Scientist: The target is an acylphosphatase from Nitrospirota: MTDSTDPATVRATISVAGRVQGVGYRAFALRVAAARGLRGTVRNLDDGRVELDVEGPKERIESLLNDLRTGPPAARVTDVRIEWGRATGRFSDFRISYEGGA

The starting minibinder is: SEKYVLQAAFLDDDPSKLYVVFELKVADEEEAKEVAKELAEEIREIAKKLGAKRVDIYFDYEVESGEKGHLFIKLQ

Structure prediction before any mutation:
């Protein structure tokens, strides 16, 4: 009945650089994040990067990073940066966002 | 010939939630909307069989001019 042992929820802003737009990266990110029960968004940035804003247990976000470094087959990931932060609790699911980019 | 490609379909960690991503090649935005509505109804039937009560459907489209756009449909 209790979930007092649940991992703390944290926030991460993740930036992915390389050949990562136009190669199915956002659908890939959605799939791997949703499979982990993570919440947040993924979007294309105007400078060619992909950005995730994700909340969930830190270990699950760290597992997600491994997939993000690989990307889908057509992608060529050259850099992945992460900034940790305090969870806001504002996300109820994981979504593709079109705000701030194509 | 093909107006659409199913790029991905998968369940969330919560199996009542389904995600679907389509790519569309259409003449214009109005055709994109028409195709999206038809596809959403097909997805509604599939979601029913899977027991998915919520569905997020993403459409990325390109029109004949080369211009790109997007649509989003949520089913409940």
């Amino acid at each position: 009945m209790t979930d007092s042992t649940d991992p703390a929820t944290v926030r991460a802003t993740i930036s992915v650089a390389g050949r990562v737009q136009g190669v199915g990266y956002r659908a890939f990110a959605l799939r791997v994040a949703a499979a982990r029960g993570l919440r947040g968004t993924v979007r294309n940035l105007d400078d060619g990067r992909v950005e995730l804003d994700v909340e969930g247990p830190k270990e699950r976000i760290e597992s997600l990073l491994n997939d993000l470094r690989t990307g889908p087959p057509a992608a060529r990931v050259t850099d992945v940066r992460i900034e940790w932060g305090r969870a806001t609790g504002r996300f109820s699911d994981f979504r593709i966002s079109y705000e701030g980019g194509a | 010939s093909e107006k659409y490609v199913l790029q991905a379909a998968f369940l969330d960690d919560d199996p009542s939630k389904l995600y679907v991503v389509f790519e569309l090649k259409v003449a214009d935005e109005e055709e994109a909307k028409e195709v999206a509505k038809e596809l959403a109804e097909e997805i509604r039937e599939i979601a029913k069989k899977l027991g998915a009560k919520r569905v997020d459907i993403y459409f990325d489209y390109e029109v004949e001019s080369g211009e790109k756009g997007h649509l989003f449909i949520k089913l409940q």

All structures and binding outcomes here are computed rather than measured.

The first round is F10V, replacing a binder strand residue that rests against target L30 and R31. Which way does predicted binding move?

Colleague: Sharply downward, and the binder can't be placed reliably. In this sequence, valine may be too short to replace the ring's contacts.

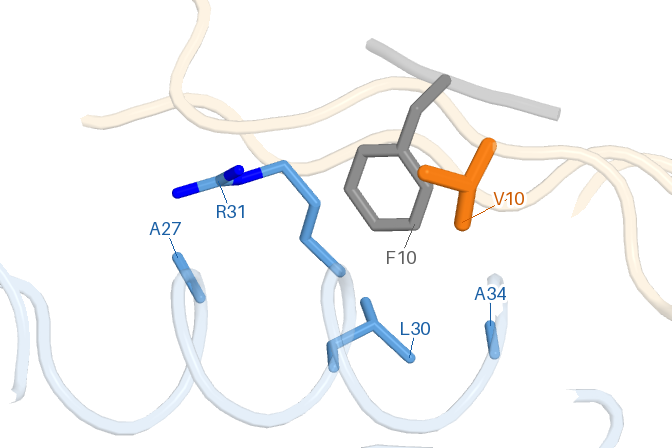
F10V near target A27, L30, R31 and A34, with the old side chain gray, the new one orange and target residues blue. These views use one predicted model apiece and draw its polar contacts as dashes; the discussion ignores those that don't recur across predictions.

Scientist: Next are F59M and D60A. Binder F59 grazes target Y98, while D60 forms a salt bridge with target R26 and a hydrogen bond to Y98. Is predicted binding better, worse or the same?

Colleague: Far worse than the start, with no dependable complex. Alanine can't make either polar interaction, a plausible cause, though F59M may contribute.

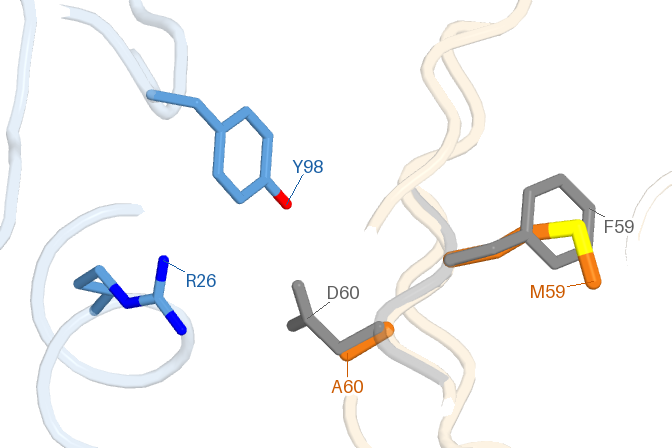
F59M and D60A laid onto the earlier pose, beside target R26 and Y98.

Scientist: Binder Y58 lies against target L30, R95, I96 and Y98 and hydrogen-bonds to the I96 backbone. Is Y58D neutral?

Colleague: No, it's predicted to be very detrimental, leaving the placement uncertain. A short, charged aspartate probably can't cover that surface or reach the backbone.

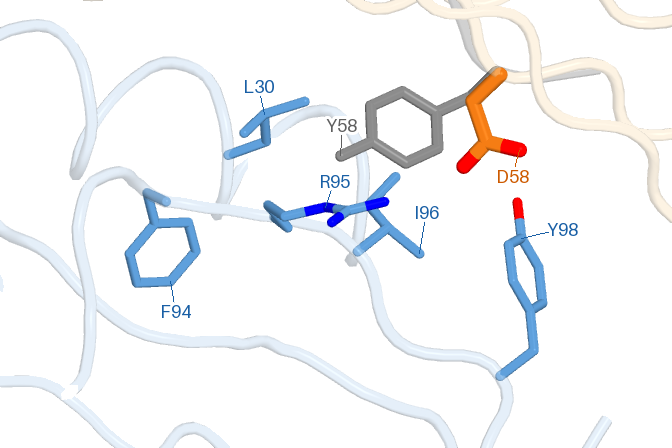
Y58D laid onto the earlier pose, among target L30, R95, I96 and Y98.

Scientist: In a binder loop, D12 brushes target A34 and P15 has no lasting contact. Is the D12N and P15G variant predicted to bind more strongly?

Colleague: Yes, and it becomes the running best. The loop's contacts are unchanged, so they don't explain it. Elsewhere, binder F72 and K74 lose their proximity to target R95, which for the lysine may ease repulsion.

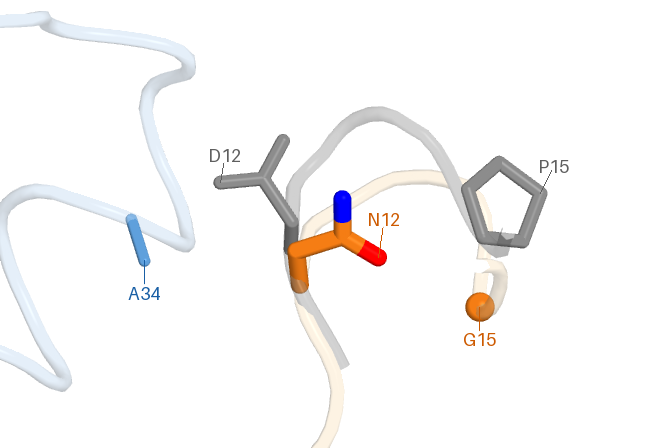
D12N and P15G near target A34.

Scientist: Binder A8 just reaches target A27, and F72 now has no steady partner. What happens to affinity with A8I and F72L?

Colleague: Predicted affinity falls steeply, and no convincing arrangement emerges. Isoleucine may crowd the target helix at A27, although the two effects aren't separated.

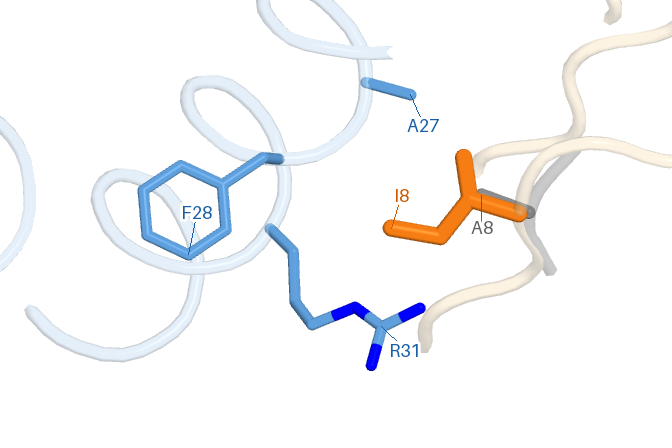
A8I laid onto the earlier pose, facing target A27, F28 and R31.

Scientist: F10L and Y58E replace two binder rings, the first touching target L30 and R31, the second L30, R95, I96 and Y98. Might binding be poorer?

Colleague: Yes, much poorer binding is expected, with no settled placement. Glutamate, like aspartate, probably puts charge where an aromatic surface is needed. F10L may add to the loss.

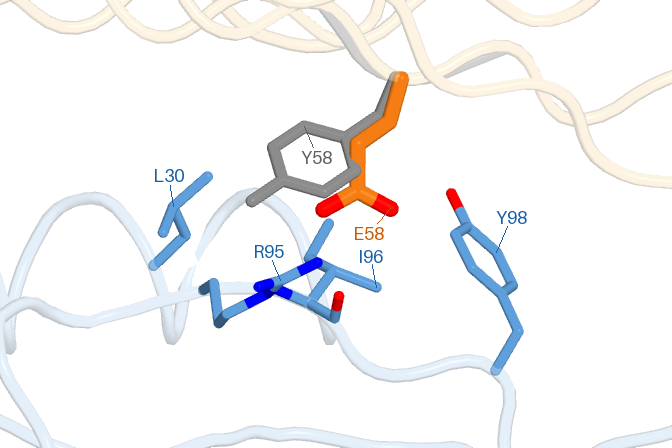
Y58E laid onto the earlier pose, among target L30, R95, I96 and Y98.

Scientist: Binder F59 now lacks a steady contact, while D60 still engages target R26 and Y98. Which direction do F59D and D60L take binding?

Colleague: Far downward in the prediction, which finds no reliable complex. Leucine can't supply the carboxylate's interactions, and a charge replacing F59 could disturb the binder's fold.

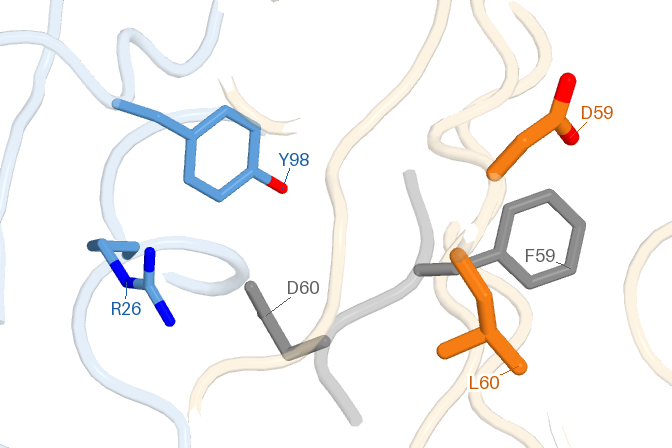
F59D and D60L laid onto the earlier pose, beside target R26 and Y98.

Scientist: K17D replaces the binder's salt-bridge partner for target D93, and F72P a residue with no regular contact. How does this compare with the running best?

Colleague: It's predicted to be worse. The K17 bridge is lost, though binder R54 picks up D93 and P72 meets target Y98. Binder K74 again nears target R95. That repulsion, or proline disrupting a strand, may outweigh the gains.

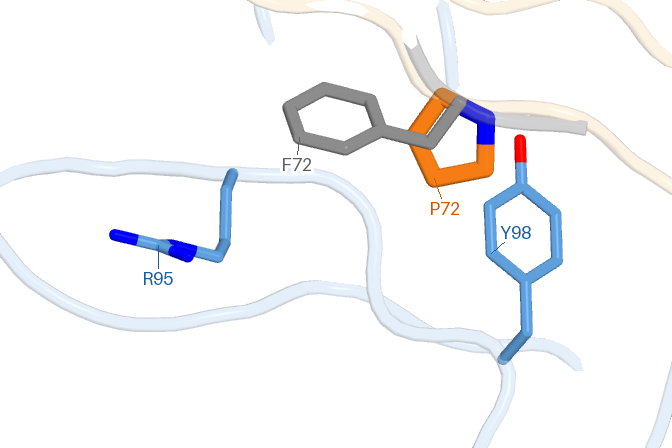
F72P near target R95 and Y98.

Scientist: Binder loop residue D13 skims target A34, A35 and G37. Is D13P a neutral substitution?

Colleague: No, it's predicted to be beneficial and joins the running best. Proline settles against target A35. Its nonpolar ring probably suits this alanine-rich helix end better than a charge, and may stiffen the loop.

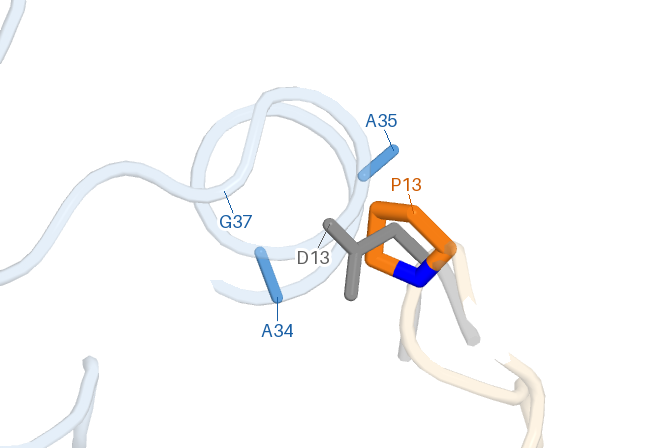
D13P near target A34, A35 and G37.

Scientist: Binder V21 sits against target A27. Is V21L predicted to bind more strongly?

Colleague: No, it's predicted to bind more weakly. Leucine touches the same residue, so the contacts give no explanation. Valine's greater preference for strands might matter.

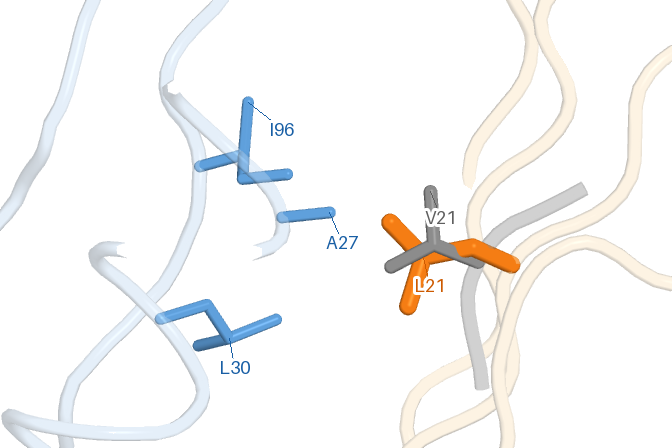
V21L near target A27, L30 and I96.

Scientist: Binder D60 pairs with target R26, and both it and binder H70 touch target Y98. What do D60Y and H70W do to affinity?

Colleague: Computed affinity drops greatly. W70 contacts target Y98 and A102, and binder P13 gains target G37, but Y60 only grazes R26. The added bulk seemingly can't compensate for the lost salt bridge and hydrogen bond.

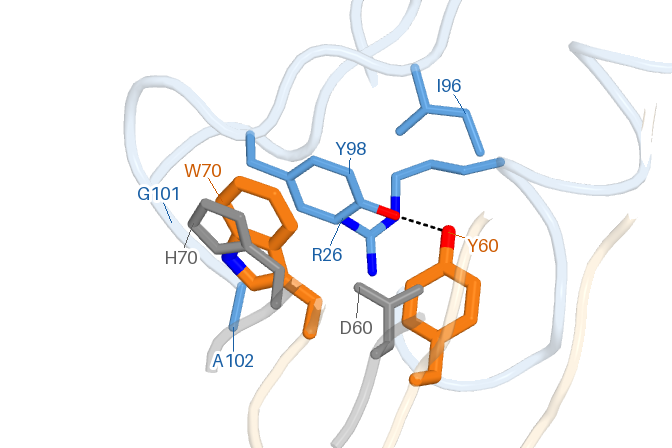
D60Y and H70W near target R26, Y98 and A102.

Scientist: S65 is in a binder loop without sustained target contact. Might S65D bind more poorly?

Colleague: No, predicted binding is similar, and the running best stays. The aspartate finds no partner either, which probably explains the tolerance.

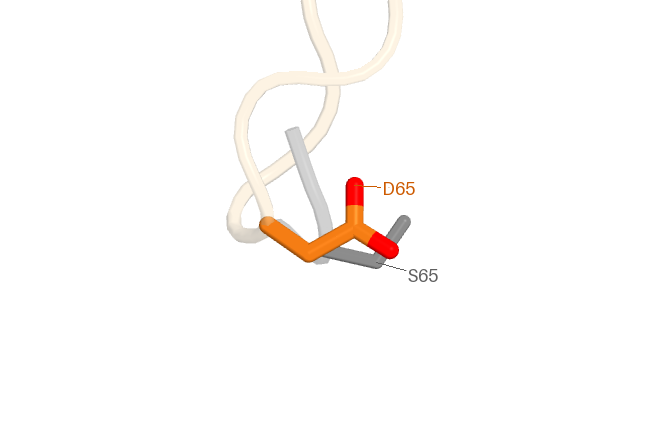
S65D, with no target residue close enough to draw.

Scientist: This round combines F10V and F72I. Binder F10 now lies against target L30, R31 and A34, while F72 brushes target R95. Which way does binding go?

Colleague: Strongly upward in the prediction, giving a new running best. V10 meets target R31 and A35, and I72 meets Y98. Binder A8 settles against target A27, and P13 adds target R36 and G37. Perhaps the smaller valine lets the binder sit closer. Yet F10V alone does badly in the starting sequence, so its effect apparently depends on F72I, the altered loop, or both.

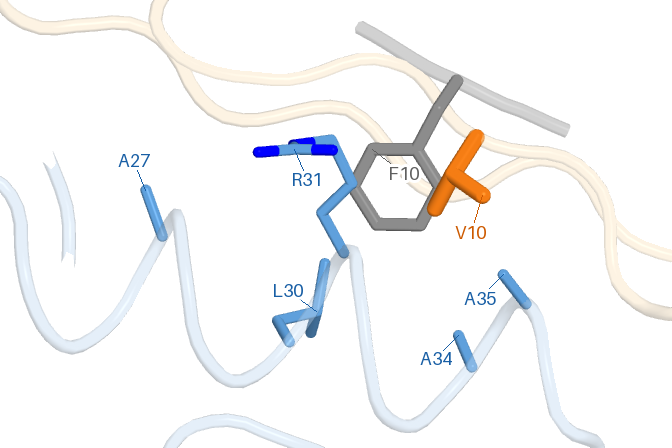
F10V near target L30, R31, A34 and A35.

Scientist: Binder N12 lightly touches target A34, and Y58 retains its broad contacts and backbone hydrogen bond. Is N12V with Y58H better, worse or the same?

Colleague: Much worse, as modelled. V12 still grazes A34. Histidine keeps target R95 and I96 but loses L30, Y98 and the hydrogen bond, the likelier cause. New contacts from binder V10 to target A34, and binder Y19 to target F94, don't rescue it.

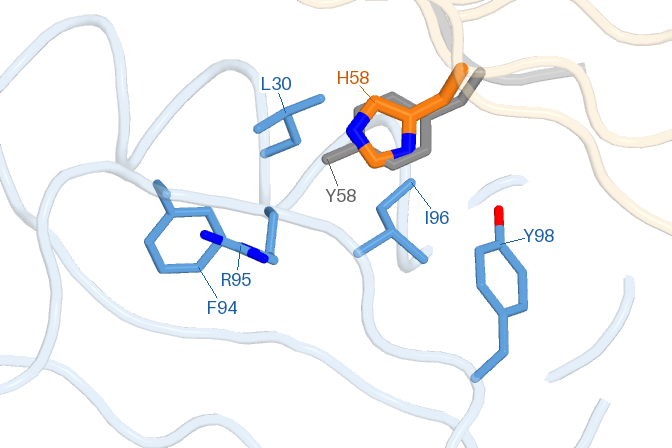
Y58H among target L30, F94, R95, I96 and Y98.

Scientist: A8L changes the binder's alanine against target A27, and Y58Q the ring spanning target L30, R95, I96 and Y98. Is the pair neutral?

Colleague: No, it's predicted to be highly damaging, with no clear binding position. Leucine may be too bulky, while glutamine can hydrogen-bond but lacks a broad flat face.

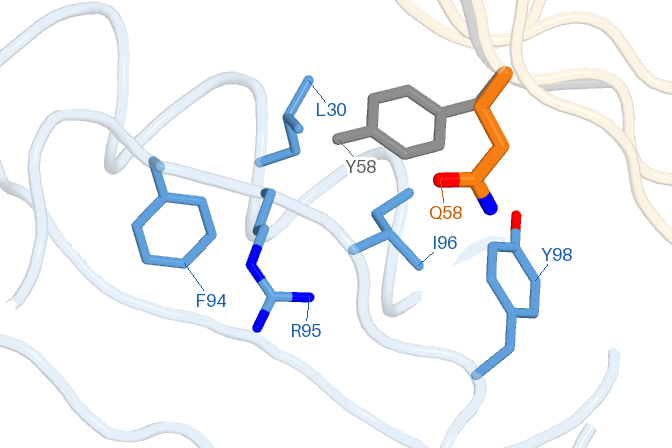
Y58Q laid onto the earlier pose, among target L30, R95, I96 and Y98.

Scientist: And A8L alone, at that same contact with target A27? Is it predicted to bind more strongly than the running best?

Colleague: No, far weaker binding is predicted, again without a reliable placement. This substitution is damaging by itself, which suggests there is room for only a small side chain and fits the A8I round.

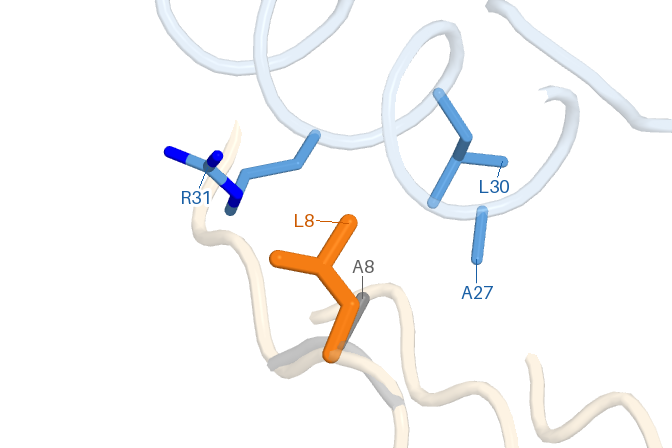
A8L laid onto the earlier pose, facing target A27, L30 and R31.

Scientist: Binder N12 skims target A34, and P13 nestles against target A35, R36 and G37. What happens to affinity with N12L and P13F?

Colleague: Modelled affinity falls a long way, and the complex is unresolved. Phenylalanine may overfill the spot and release proline's restraint on the loop, though N12L could share the blame.

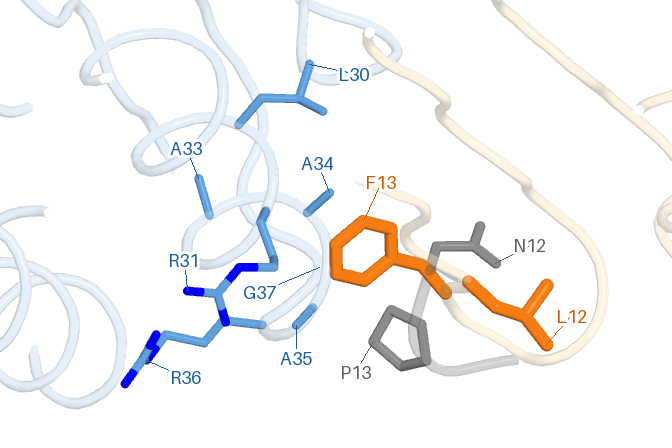
N12L and P13F laid onto the earlier pose, near target A34, A35, R36 and G37.

Scientist: P13L replaces that same proline at the target's helix end, and Y19F alters a binder strand residue touching target L30 and A34. Might binding suffer?

Colleague: Yes, it's expected to suffer badly, with no trustworthy geometry to inspect. The loop may lose its shape, or the tyrosine hydroxyl may matter. This pair can't tell us which.

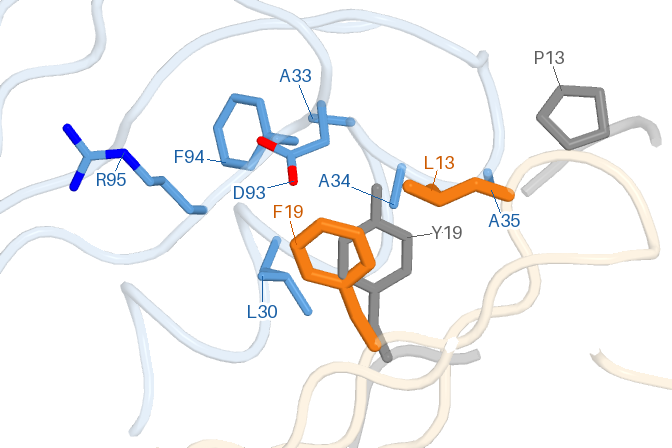
P13L and Y19F laid onto the earlier pose, near target L30, A34, A35 and F94.

Scientist: Y58W exchanges the binder ring that touches target L30, R95, I96 and Y98 for another aromatic. In which direction does binding change?

Colleague: Steeply downward, by prediction, with no secure placement. Being aromatic seems insufficient: tryptophan is larger and has no hydroxyl to offer the I96 backbone.

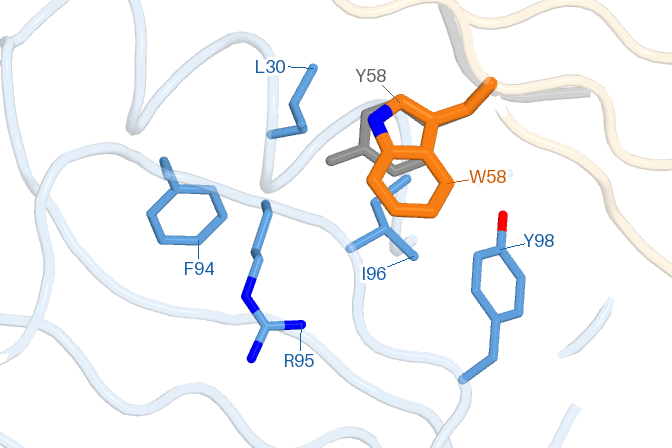
Y58W laid onto the earlier pose, among target L30, R95, I96 and Y98.

Scientist: Which design ranks best overall?

Colleague: The one carrying F10V, D12N, D13P, P15G and F72I. It has a confidently modelled interface and is predicted to bind far better than the start: SEKYVLQAAVLNPDGSKLYVVFELKVADEEEAKEVAKELAEEIREIAKKLGAKRVDIYFDYEVESGEKGHLIIKLQ

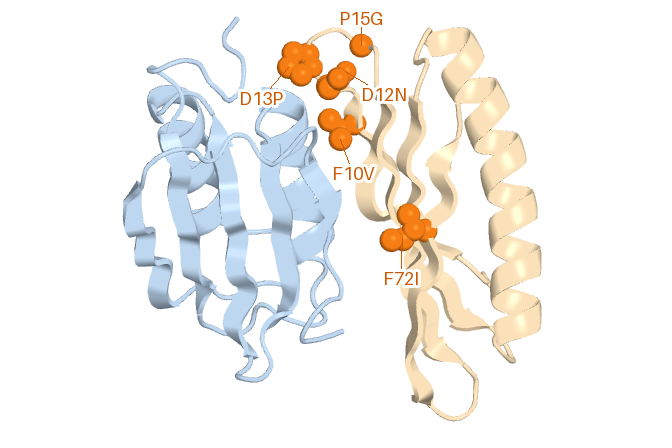
The final complex, with the target pale blue, the binder pale orange and side chains differing from the start as orange spheres.

Scientist: What does this target want from a binder?

Colleague: The predictions favor tyrosine at binder position 58, covering target L30, R95, I96 and Y98 and hydrogen-bonding to the I96 backbone. Every variant replacing it does far worse. Around target Y98, they favor binder D60 as a hydrogen-bond partner, with H70 and a nonpolar I72 alongside, while binder K17 pairs with target D93.

Along the target helix, they mostly favor compact binder side chains: A8 and V21 against target A27, V10 against R31 and A35, and P13 at the helix end, with binder Y19 covering target L30 and A34. Valine at 10 is favored only in the company of I72 and the altered loop.

They argue against added bulk at positions 8 and 21. Less directly, since those substitutions come in pairs, they also argue against large residues at 13, losing the carboxylate at 60, and combining a charge reversal at 17 with a strand proline at 72.